Reading a nanobody interface, one mutation at a time

The target is a DUF1330 domain-containing protein from Novosphingobium, a member of a family named for a domain of unknown function. The binder is a nanobody, a single antibody domain that usually grips its target through three loops, CDR1, CDR2 and CDR3. Every structure and binding effect described here is a model's prediction, not a laboratory result.

Target sequence: MTDTPKGYVVAEVDVHDAEGFAAYRAAVPAVIAQFGGRYVVRGGAITGVEGGAPTGRIVIVEFPSKAQAEAFVNSAEYAPVAAIRQRTSSSRLFVVEGVEG

Starting nanobody sequence: QVQLQESGGGLVQAGGSLRLSCAASGRTSGIAMSGWYRQAPGKERELVATILRSGITAYADSVRGRFTIARDNAKNTVYLQMNSLNPEDTAVYYCNAIVLISPLGEYEEYWGQGTQVTVSS

Modelled complex:
Amino acid sequence: MTDTPKGYVVAEVDVHDAEGFAAYRAAVPAVIAQFGGRYVVRGGAITGVEGGAPTGRIVIVEFPSKAQAEAFVNSAEYAPVAAIRQRTSSSRLFVVEGVEG
Amino acid sequence: QVQLQESGGGLVQAGGSLRLSCAASGRTSGIAMSGWYRQAPGKERELVATILRSGITAYADSVRGRFTIARDNAKNTVYLQMNSLNPEDTAVYYCNAIVLISPLGEYEEYWGQGTQVTVSS
Repeated sequence: MTDTPKGYVVAEVDVHDAEGFAAYRAAVPAVIAQFGGRYVVRGGAITGVEGGAPTGRIVIVEFPSKAQAEAFVNSAEYAPVAAIRQRTSSSRLFVVEGVEG
Repeated sequence: QVQLQESGGGLVQAGGSLRLSCAASGRTSGIAMSGWYRQAPGKERELVATILRSGITAYADSVRGRFTIARDNAKNTVYLQMNSLNPEDTAVYYCNAIVLISPLGEYEEYWGQGTQVTVSS
């Protein structure tokens, strides 16, 4: 078993054009899969505990490594799909490295 | 500017097939993503299928396995092959293209005028 830490794309997405955003939801899974990603959170229910809960949906996608997650977000394949998200929502995205597993 | 022209719509009996075409003209080299949407009377427009420049495709769940999107780069044309049609597929079908105009994610979106598909039982 390798000790390579996973990489995570973490997103908070506040949708303001639900019809337009549906196109993003339909298109992005295939690109994620092409880069070896899998959803671990996809808009699941949120319970606020402290400091205020996110107002948008939370998405977390796990990749085989941080480098692979970075390759996904910077890919030519993702760019036009990302444009749909950017037009239809307000988003915060970042890539974070997981623990050694 | 990009212009999109749909063709191939019409009346078909349930269980039948149609092939829609979307010919692109103008500054087509910038098209990063093409797609088909549909709108039935009284309903919101919904995505049917998309295809990226790379060839990656995606489909709405309601059409997966029945519809196929394909592209002919030499003709700047995107096709939607629709098989096993049922009355729920009745709608105006629109071709769509996304052109990226900057590396920072600016884009333009273009639509065709639509083509009617009517599926009778």

Residues are numbered sequentially along each chain, not by an antibody numbering scheme.

In the starting model, the nanobody sits on a largely helical surface of the target. One part, from Glu19 to Gln34, is rich in alanine; the other runs from Glu77 to Arg87. From CDR1, binder Ala32 and Met33 rest against target Pro80, and Met33 also reaches Val81 and Ile84. From CDR2, Leu52, Ser54, Ile56 and Ala58 cover Glu77, Val81 and the Ala27 to Gln34 stretch. From CDR3, Ile98, Leu100 and Tyr107 meet the stretch from Ala79 to Arg87, while Glu109 forms a salt bridge with Arg87. Framework residues Tyr37 and Leu47 touch Ala23, and the backbone of Arg45 hydrogen-bonds to Glu19.

Each variant below is compared with the parent sequence, meaning the best design so far. A mutation is carried forward only if it is predicted to improve on that parent.

Start in CDR3, where binder Leu100 lies against the target's Ala79 and Pro80. Would Leu100 to Pro be a predicted gain or a loss for binding to the target?

Prediction: A loss, and a large one. The model finds no placement it trusts, so there are no new contacts to read. Proline restricts the backbone and offers a smaller greasy side chain than leucine, which may be why the loop tolerates it poorly. The parent sequence stays as it was.

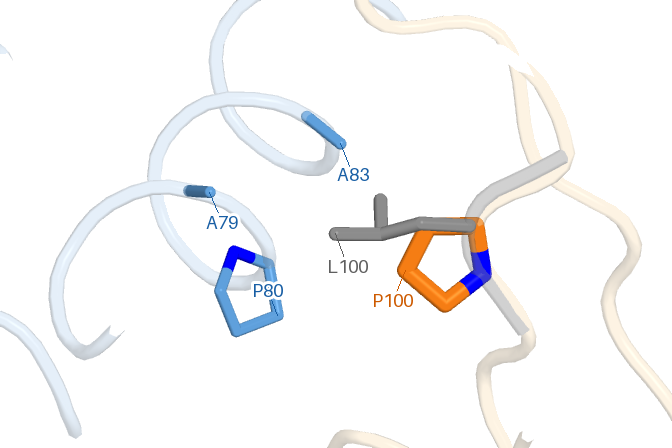
Leu100 to Pro, with the old side chain in gray, the new one in orange and target residues Ala79, Pro80 and Ala83 in blue. Each close-up shows one of several predicted models, with close polar atoms joined by dashes; some don't hold up in repeat predictions, and the text doesn't count them.

In CDR2, binder Leu52 touches the target's Glu77 and Val81. Should Leu52 to Thr be considered a predicted gain-of-binding variant?

Prediction: No, it is expected to lose binding. The pose is too uncertain to say what Thr52 touches. Threonine is smaller and more polar than leucine, so it probably makes a weaker partner for Val81. The parent sequence is unchanged.

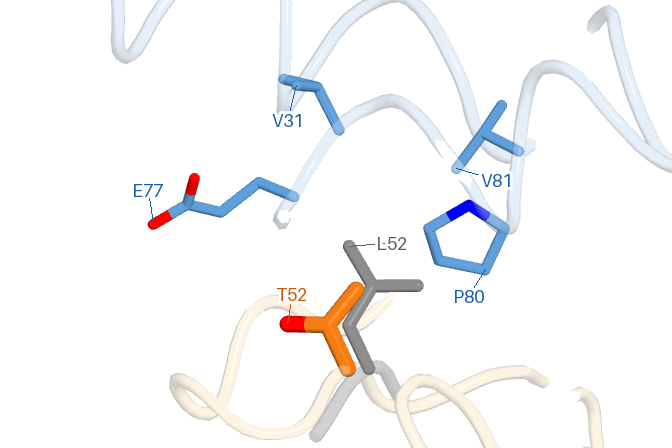
Leu52 to Thr beside target residues Val31, Glu77, Pro80 and Val81.

Binder Met33, in CDR1, reaches three target residues: Pro80, Val81 and Ile84. I'm tempted to drop Met33 to Ile from the panel. Would that mean missing a better predicted binder?

Prediction: No, drop it; binding is expected to decline sharply. The model does not settle on a reliable arrangement. Isoleucine is also greasy, so lost hydrophobicity is an unlikely cause; its shorter, branched side chain may simply fit less well than methionine's long, flexible one. Met33 stays in the parent sequence.

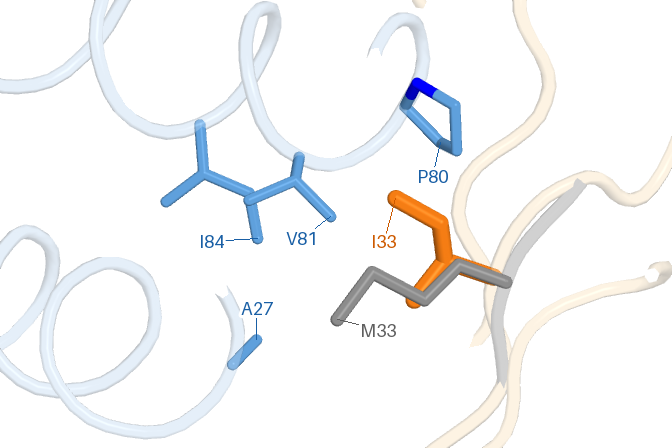
Met33 to Ile, laid onto the earlier design's pose, near target residues Ala27, Pro80, Val81 and Ile84.

Tyr107, in CDR3, uses its side chain to hydrogen-bond to the backbone of target Ala83, and it also lies against Ala83 and Arg87. Give me a call on Tyr107 to Trp: keep, cut, or indifferent?

Prediction: Keep; binding is expected to improve. Trp107 still covers Ala83 and Arg87, though the hydrogen bond is gone and Leu52 no longer touches Val81. The larger aromatic surface may more than repay those losses. Trp107 enters the parent sequence.

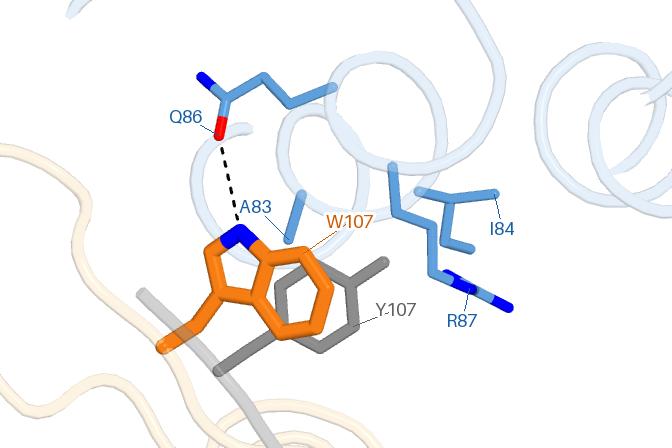
Tyr107 to Trp, shown with target residues Ala83, Ile84, Gln86 and Arg87.

Back in CDR2, Leu52 now touches only Glu77 on the target. Would Leu52 to Asp be a predicted gain or a loss for binding?

Prediction: A loss, and a large one. No dependable pose emerges, so the new contacts are unknown. Aspartate would put a negative charge near the target's negatively charged Glu77, and repulsion is a likely part of the problem. Leu52 remains.

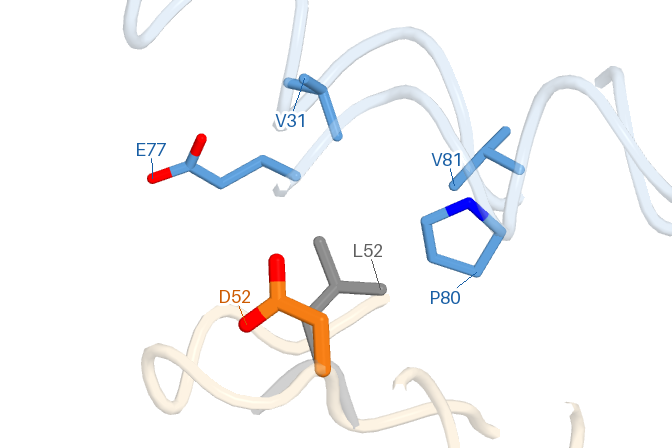
Leu52 to Asp, laid onto the earlier design's pose, near target residues Val31, Glu77, Pro80 and Val81.

Trp107 now lies over target Ala83 and Arg87. Should Trp107 to Leu be considered a predicted gain-of-binding variant?

Prediction: No, it is expected to lose a great deal of binding. Leu107 still meets Ala83 and Arg87, but contacts vanish elsewhere: Met33 with Val81, Ala58 with Ala27, and Ile98 with Pro80. Leucine is greasy but not aromatic, which hints that a flat ring matters here. Trp107 stays in the parent sequence.

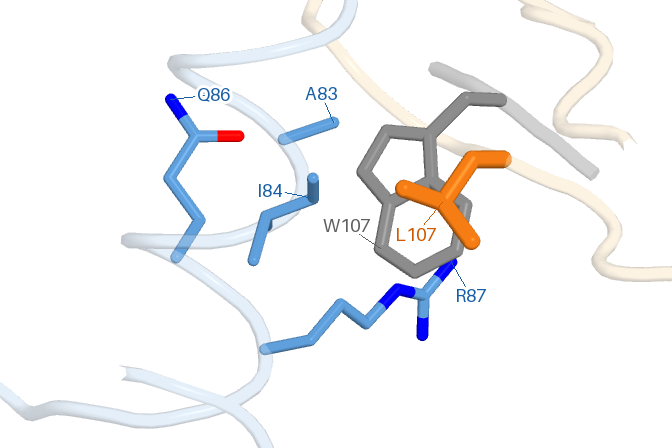
Trp107 to Leu, with target residues Ala83, Ile84, Gln86 and Arg87.

Met33 still rests against the target's Pro80, Val81 and Ile84. I'm tempted to drop Met33 to Val from the panel. Would that mean missing a better predicted binder?

Prediction: No, drop it; a steep decline in binding is expected. Again the model offers no pose worth interpreting. Valine is shorter than methionine and branched, as isoleucine is, and probably fills this spot poorly for the same reason. The parent sequence keeps Met33.

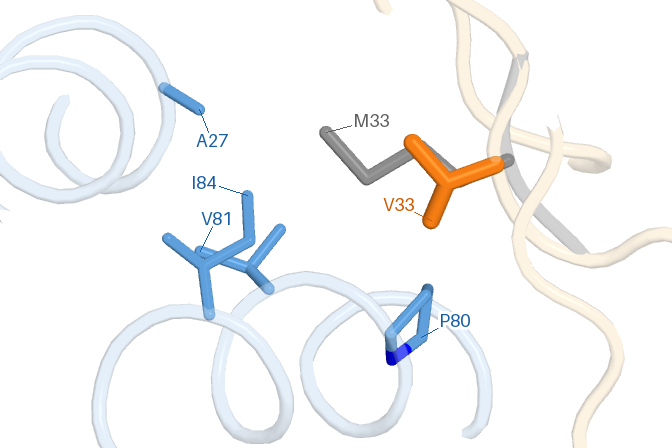
Met33 to Val, laid onto the earlier design's pose, near target residues Ala27, Pro80, Val81 and Ile84.

Ile98, in CDR3, touches the target's Pro80 and Ile84. Give me a call on Ile98 to Met: keep, cut, or indifferent?

Prediction: Keep; binding is expected to improve. Met98 itself makes only light contact with Pro80, Ala83, Ile84 and Arg87. Around it, Trp107 picks up Ala79 and Pro80 but leaves Arg87, while Leu100 lets go of Ala79 and Pro80. The flexible methionine may help by letting the ring at 107 settle differently. Met98 joins Trp107 in the parent sequence.

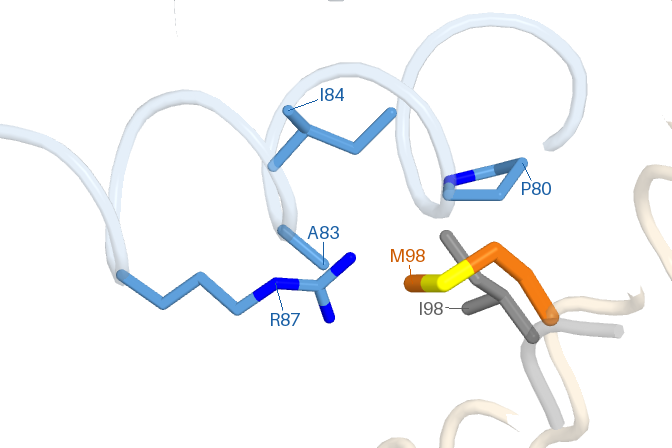
Ile98 to Met beside target residues Pro80, Ala83, Ile84 and Arg87.

Met98 grazes those same four target residues. Would Met98 to Thr be a predicted gain or a loss for binding?

Prediction: A loss, and a large one. The modelled complex is too uncertain to show what Thr98 does. Threonine is shorter and more polar, a likely handicap beside Pro80 and Ile84. Met98 is retained.

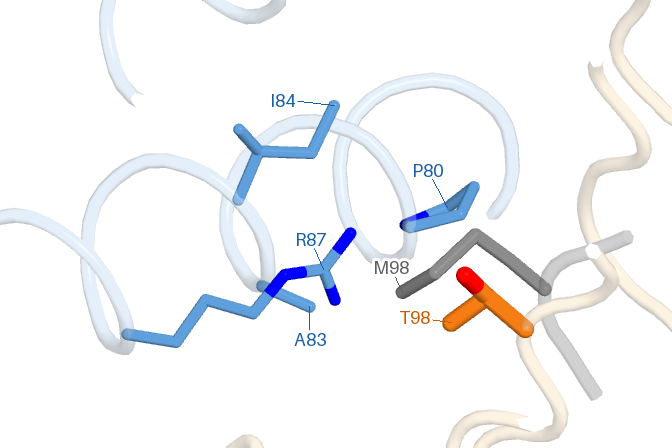
Met98 to Thr, with target residues Pro80, Ala83, Ile84 and Arg87.

In CDR2, Ile56 nestles against the target's Ala30, Gln34 and Glu77. Should Ile56 to Val be considered a predicted gain-of-binding variant?

Prediction: No, a large loss of binding is expected. No trustworthy pose comes back. Valine has the same greasy, branched character and is only one carbon smaller, so the position may be sensitive to size. The parent sequence keeps Ile56.

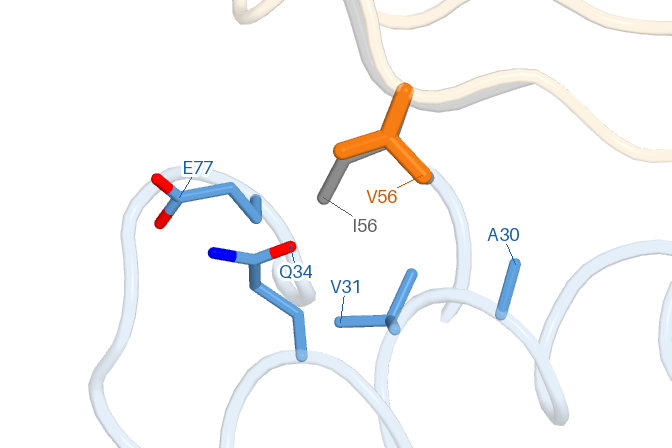
Ile56 to Val, laid onto the earlier design's pose, near target residues Ala30, Val31, Gln34 and Glu77.

Ile56 still has Ala30, Gln34 and Glu77 of the target as neighbors. I'm tempted to drop Ile56 to Gln from the panel. Would that mean missing a better predicted binder?

Prediction: No, drop it; binding is expected to fall far. The new contacts cannot be read with any confidence. Glutamine is polar, and whatever it might offer target Gln34 or Glu77 probably doesn't repay the loss of a greasy side chain beside Ala30. Ile56 holds its place.

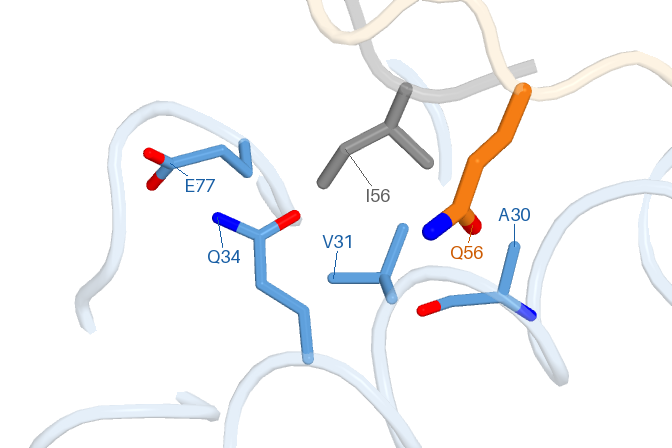
Ile56 to Gln beside target residues Ala30, Val31, Gln34 and Glu77.

Trp107 now covers the target's Ala79, Pro80 and Ala83. Give me a call on Trp107 to Phe: keep, cut, or indifferent?

Prediction: Keep; binding is expected to improve. Phe107 covers the same three residues, and its backbone gains a hydrogen bond to Arg87. The smaller ring may fit more easily while remaining aromatic. Phe107 replaces Trp107 in the parent sequence, alongside Met98.

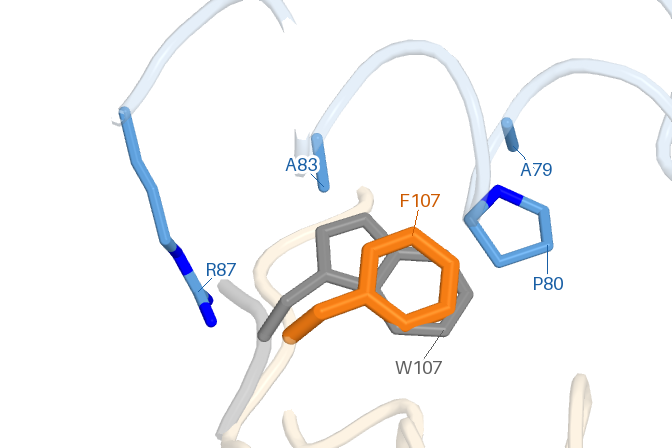
Trp107 to Phe, with target residues Ala79, Pro80, Ala83 and Arg87.

Met98 touches Pro80, Ala83, Ile84 and Arg87 only lightly, and isoleucine is what the starting design had here. Would Met98 to Ile be a predicted gain or a loss for binding, now that Phe107 is in place?

Prediction: A loss, and a large one. The model cannot place this variant reliably. Both residues are greasy, so the likelier difference is methionine's longer, more flexible shape. Met98 stays.

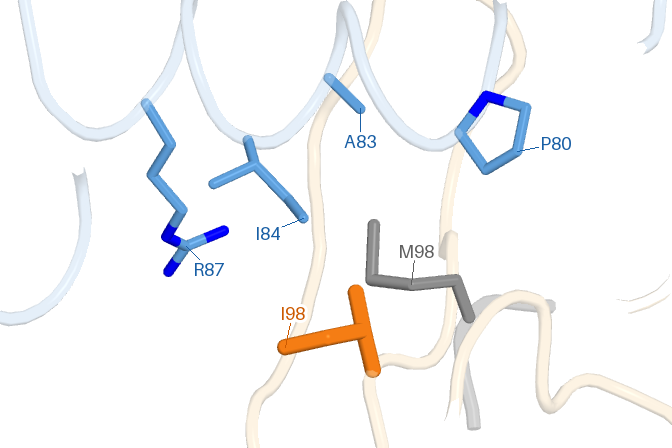
Met98 to Ile beside target residues Pro80, Ala83, Ile84 and Arg87.

Ile56 continues to touch Ala30, Gln34 and Glu77 on the target. Should Ile56 to Glu be considered a predicted gain-of-binding variant?

Prediction: No, it is expected to lose binding heavily. No pose is firm enough to interpret. Glutamate swaps a greasy side chain for a negative charge close to the target's own Glu77, so repulsion probably contributes. The parent sequence is unchanged.

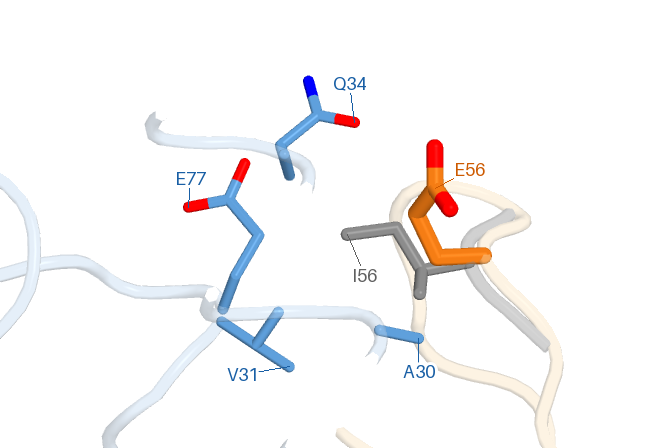
Ile56 to Glu, laid onto the earlier design's pose, near target residues Ala30, Val31, Gln34 and Glu77.

Among the target residues Met98 grazes is positively charged Arg87. I'm tempted to drop Met98 to Asp from the panel. Would that mean missing a better predicted binder?

Prediction: No, drop it; binding is expected to decline sharply. Asp98 does form a salt bridge with Arg87, but Met33 loses Val81. Binder Glu109 already pairs with Arg87 in the parent, so a second negative charge may add little while costing greasy surface. Met98 remains.

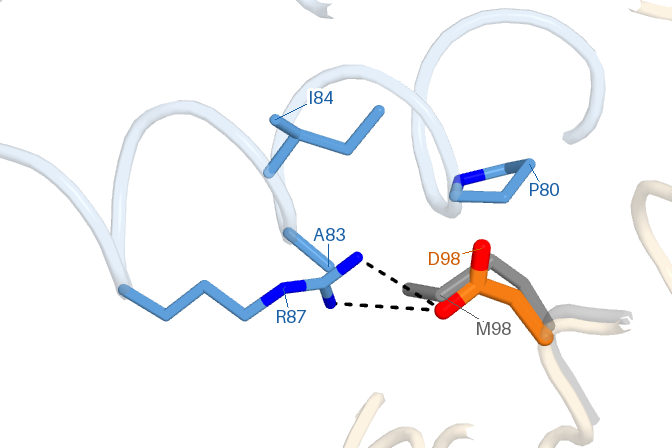
Met98 to Asp, with target residues Pro80, Ala83, Ile84 and Arg87.

Ile56 sits against target Ala30, Gln34 and Glu77. Give me a call on Ile56 to Met: keep, cut, or indifferent?

Prediction: Cut; binding is expected to worsen. Met56 keeps all three contacts and adds Val31, while Met33 loses Val81. The contacts at position 56 do not explain the result; methionine's different shape may disturb the fit nearby. Ile56 stays in the parent sequence.

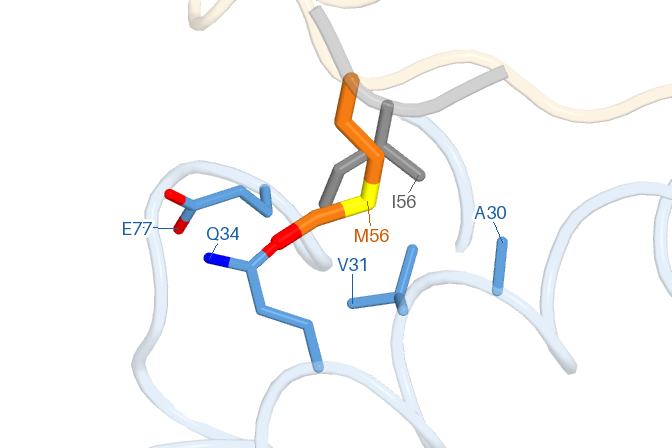
Ile56 to Met beside target residues Ala30, Val31, Gln34 and Glu77.

Phe107 covers the target's Ala79, Pro80 and Ala83, and its backbone hydrogen-bonds to Arg87. Would Phe107 to Val be a predicted gain or a loss for binding?

Prediction: A loss. Val107 reaches only Ala83, and the hydrogen bond disappears. Ser54 and Ile56 lose Glu77, and binder Glu44 and Glu46 come close to the like-charged target residues Asp17 and Glu19. Met98 does gain Ile84. Valine is small and has no ring, so it probably cannot cover what phenylalanine does. Phe107 is kept.

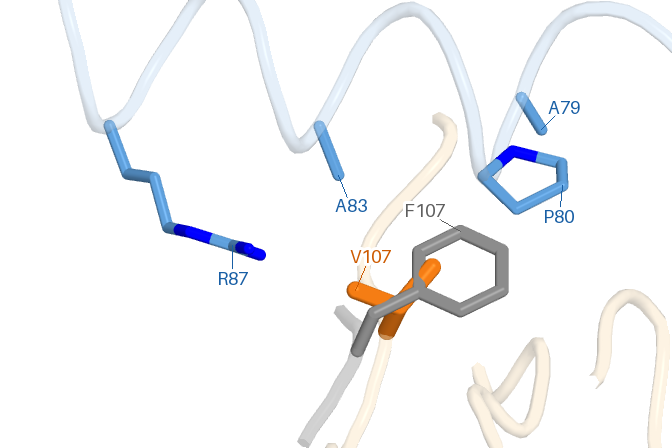
Phe107 to Val, with target residues Ala79, Pro80, Ala83 and Arg87.

Leu52 has the target's Glu77 as its one contact. Should Leu52 to His be considered a predicted gain-of-binding variant?

Prediction: No, a large loss of binding is expected. The model gives no clear view of His52. Histidine is more polar than leucine, and any attraction to Glu77 apparently does not make up for that. Leu52 stays, and so does the parent sequence.

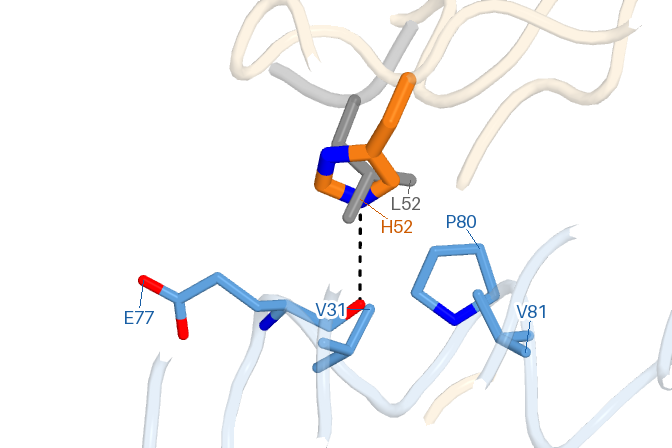
Leu52 to His beside target residues Val31, Glu77, Pro80 and Val81.

The overall best design therefore differs from the starting nanobody at two positions, with Met98 in place of Ile and Phe107 in place of Tyr. It is predicted to bind far better than the start, though the model is only moderately confident in its interface.

Final nanobody sequence: QVQLQESGGGLVQAGGSLRLSCAASGRTSGIAMSGWYRQAPGKERELVATILRSGITAYADSVRGRFTIARDNAKNTVYLQMNSLNPEDTAVYYCNAMVLISPLGEFEEYWGQGTQVTVSS

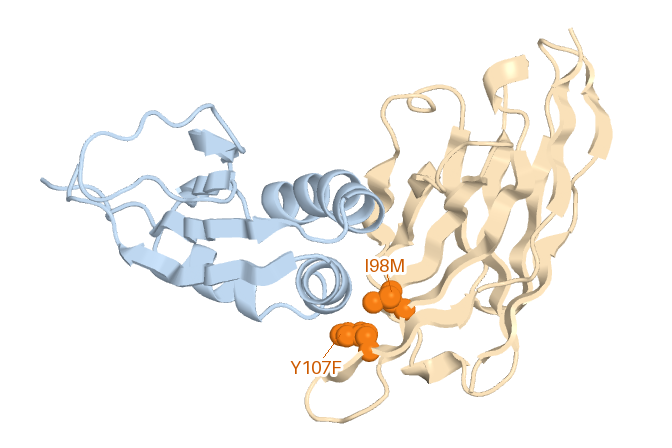
The whole final complex, with the target in pale blue, the binder in pale orange and the side chains that differ from the start as orange spheres.

What does this target want from a binder? The predictions favor a greasy, closely fitted surface, with charge kept to a few places.

Position 107 favors an aromatic ring over Ala79, Pro80 and Ala83. Phenylalanine is predicted to beat tryptophan, which beats tyrosine, while leucine and valine both lose. Tyrosine's side-chain hydrogen bond is evidently not essential.

Position 98 favors methionine. Isoleucine ranks lower with either tryptophan or phenylalanine at 107, and threonine and aspartate also lose. Since Met98 makes only light contact, its benefit may be indirect.

Position 33 favors methionine against Pro80, Val81 and Ile84; the branched isoleucine and valine should be avoided. Position 56 favors isoleucine beside Ala30, Gln34 and Glu77, and even valine and methionine lose there. Position 52 favors leucine over threonine, aspartate and histidine, though no other greasy residue is tried.

At position 100, proline is best avoided, on the evidence of one variant in the starting design. Near Glu77, negative charges look unwise at 52 and 56. Near Arg87, Glu109 already supplies a salt bridge, and adding another from position 98 does not help. Glu109, Arg45, Ala32, Tyr37, Leu47 and Ala58 also touch the target in the final model, but none is varied here, so their importance remains open.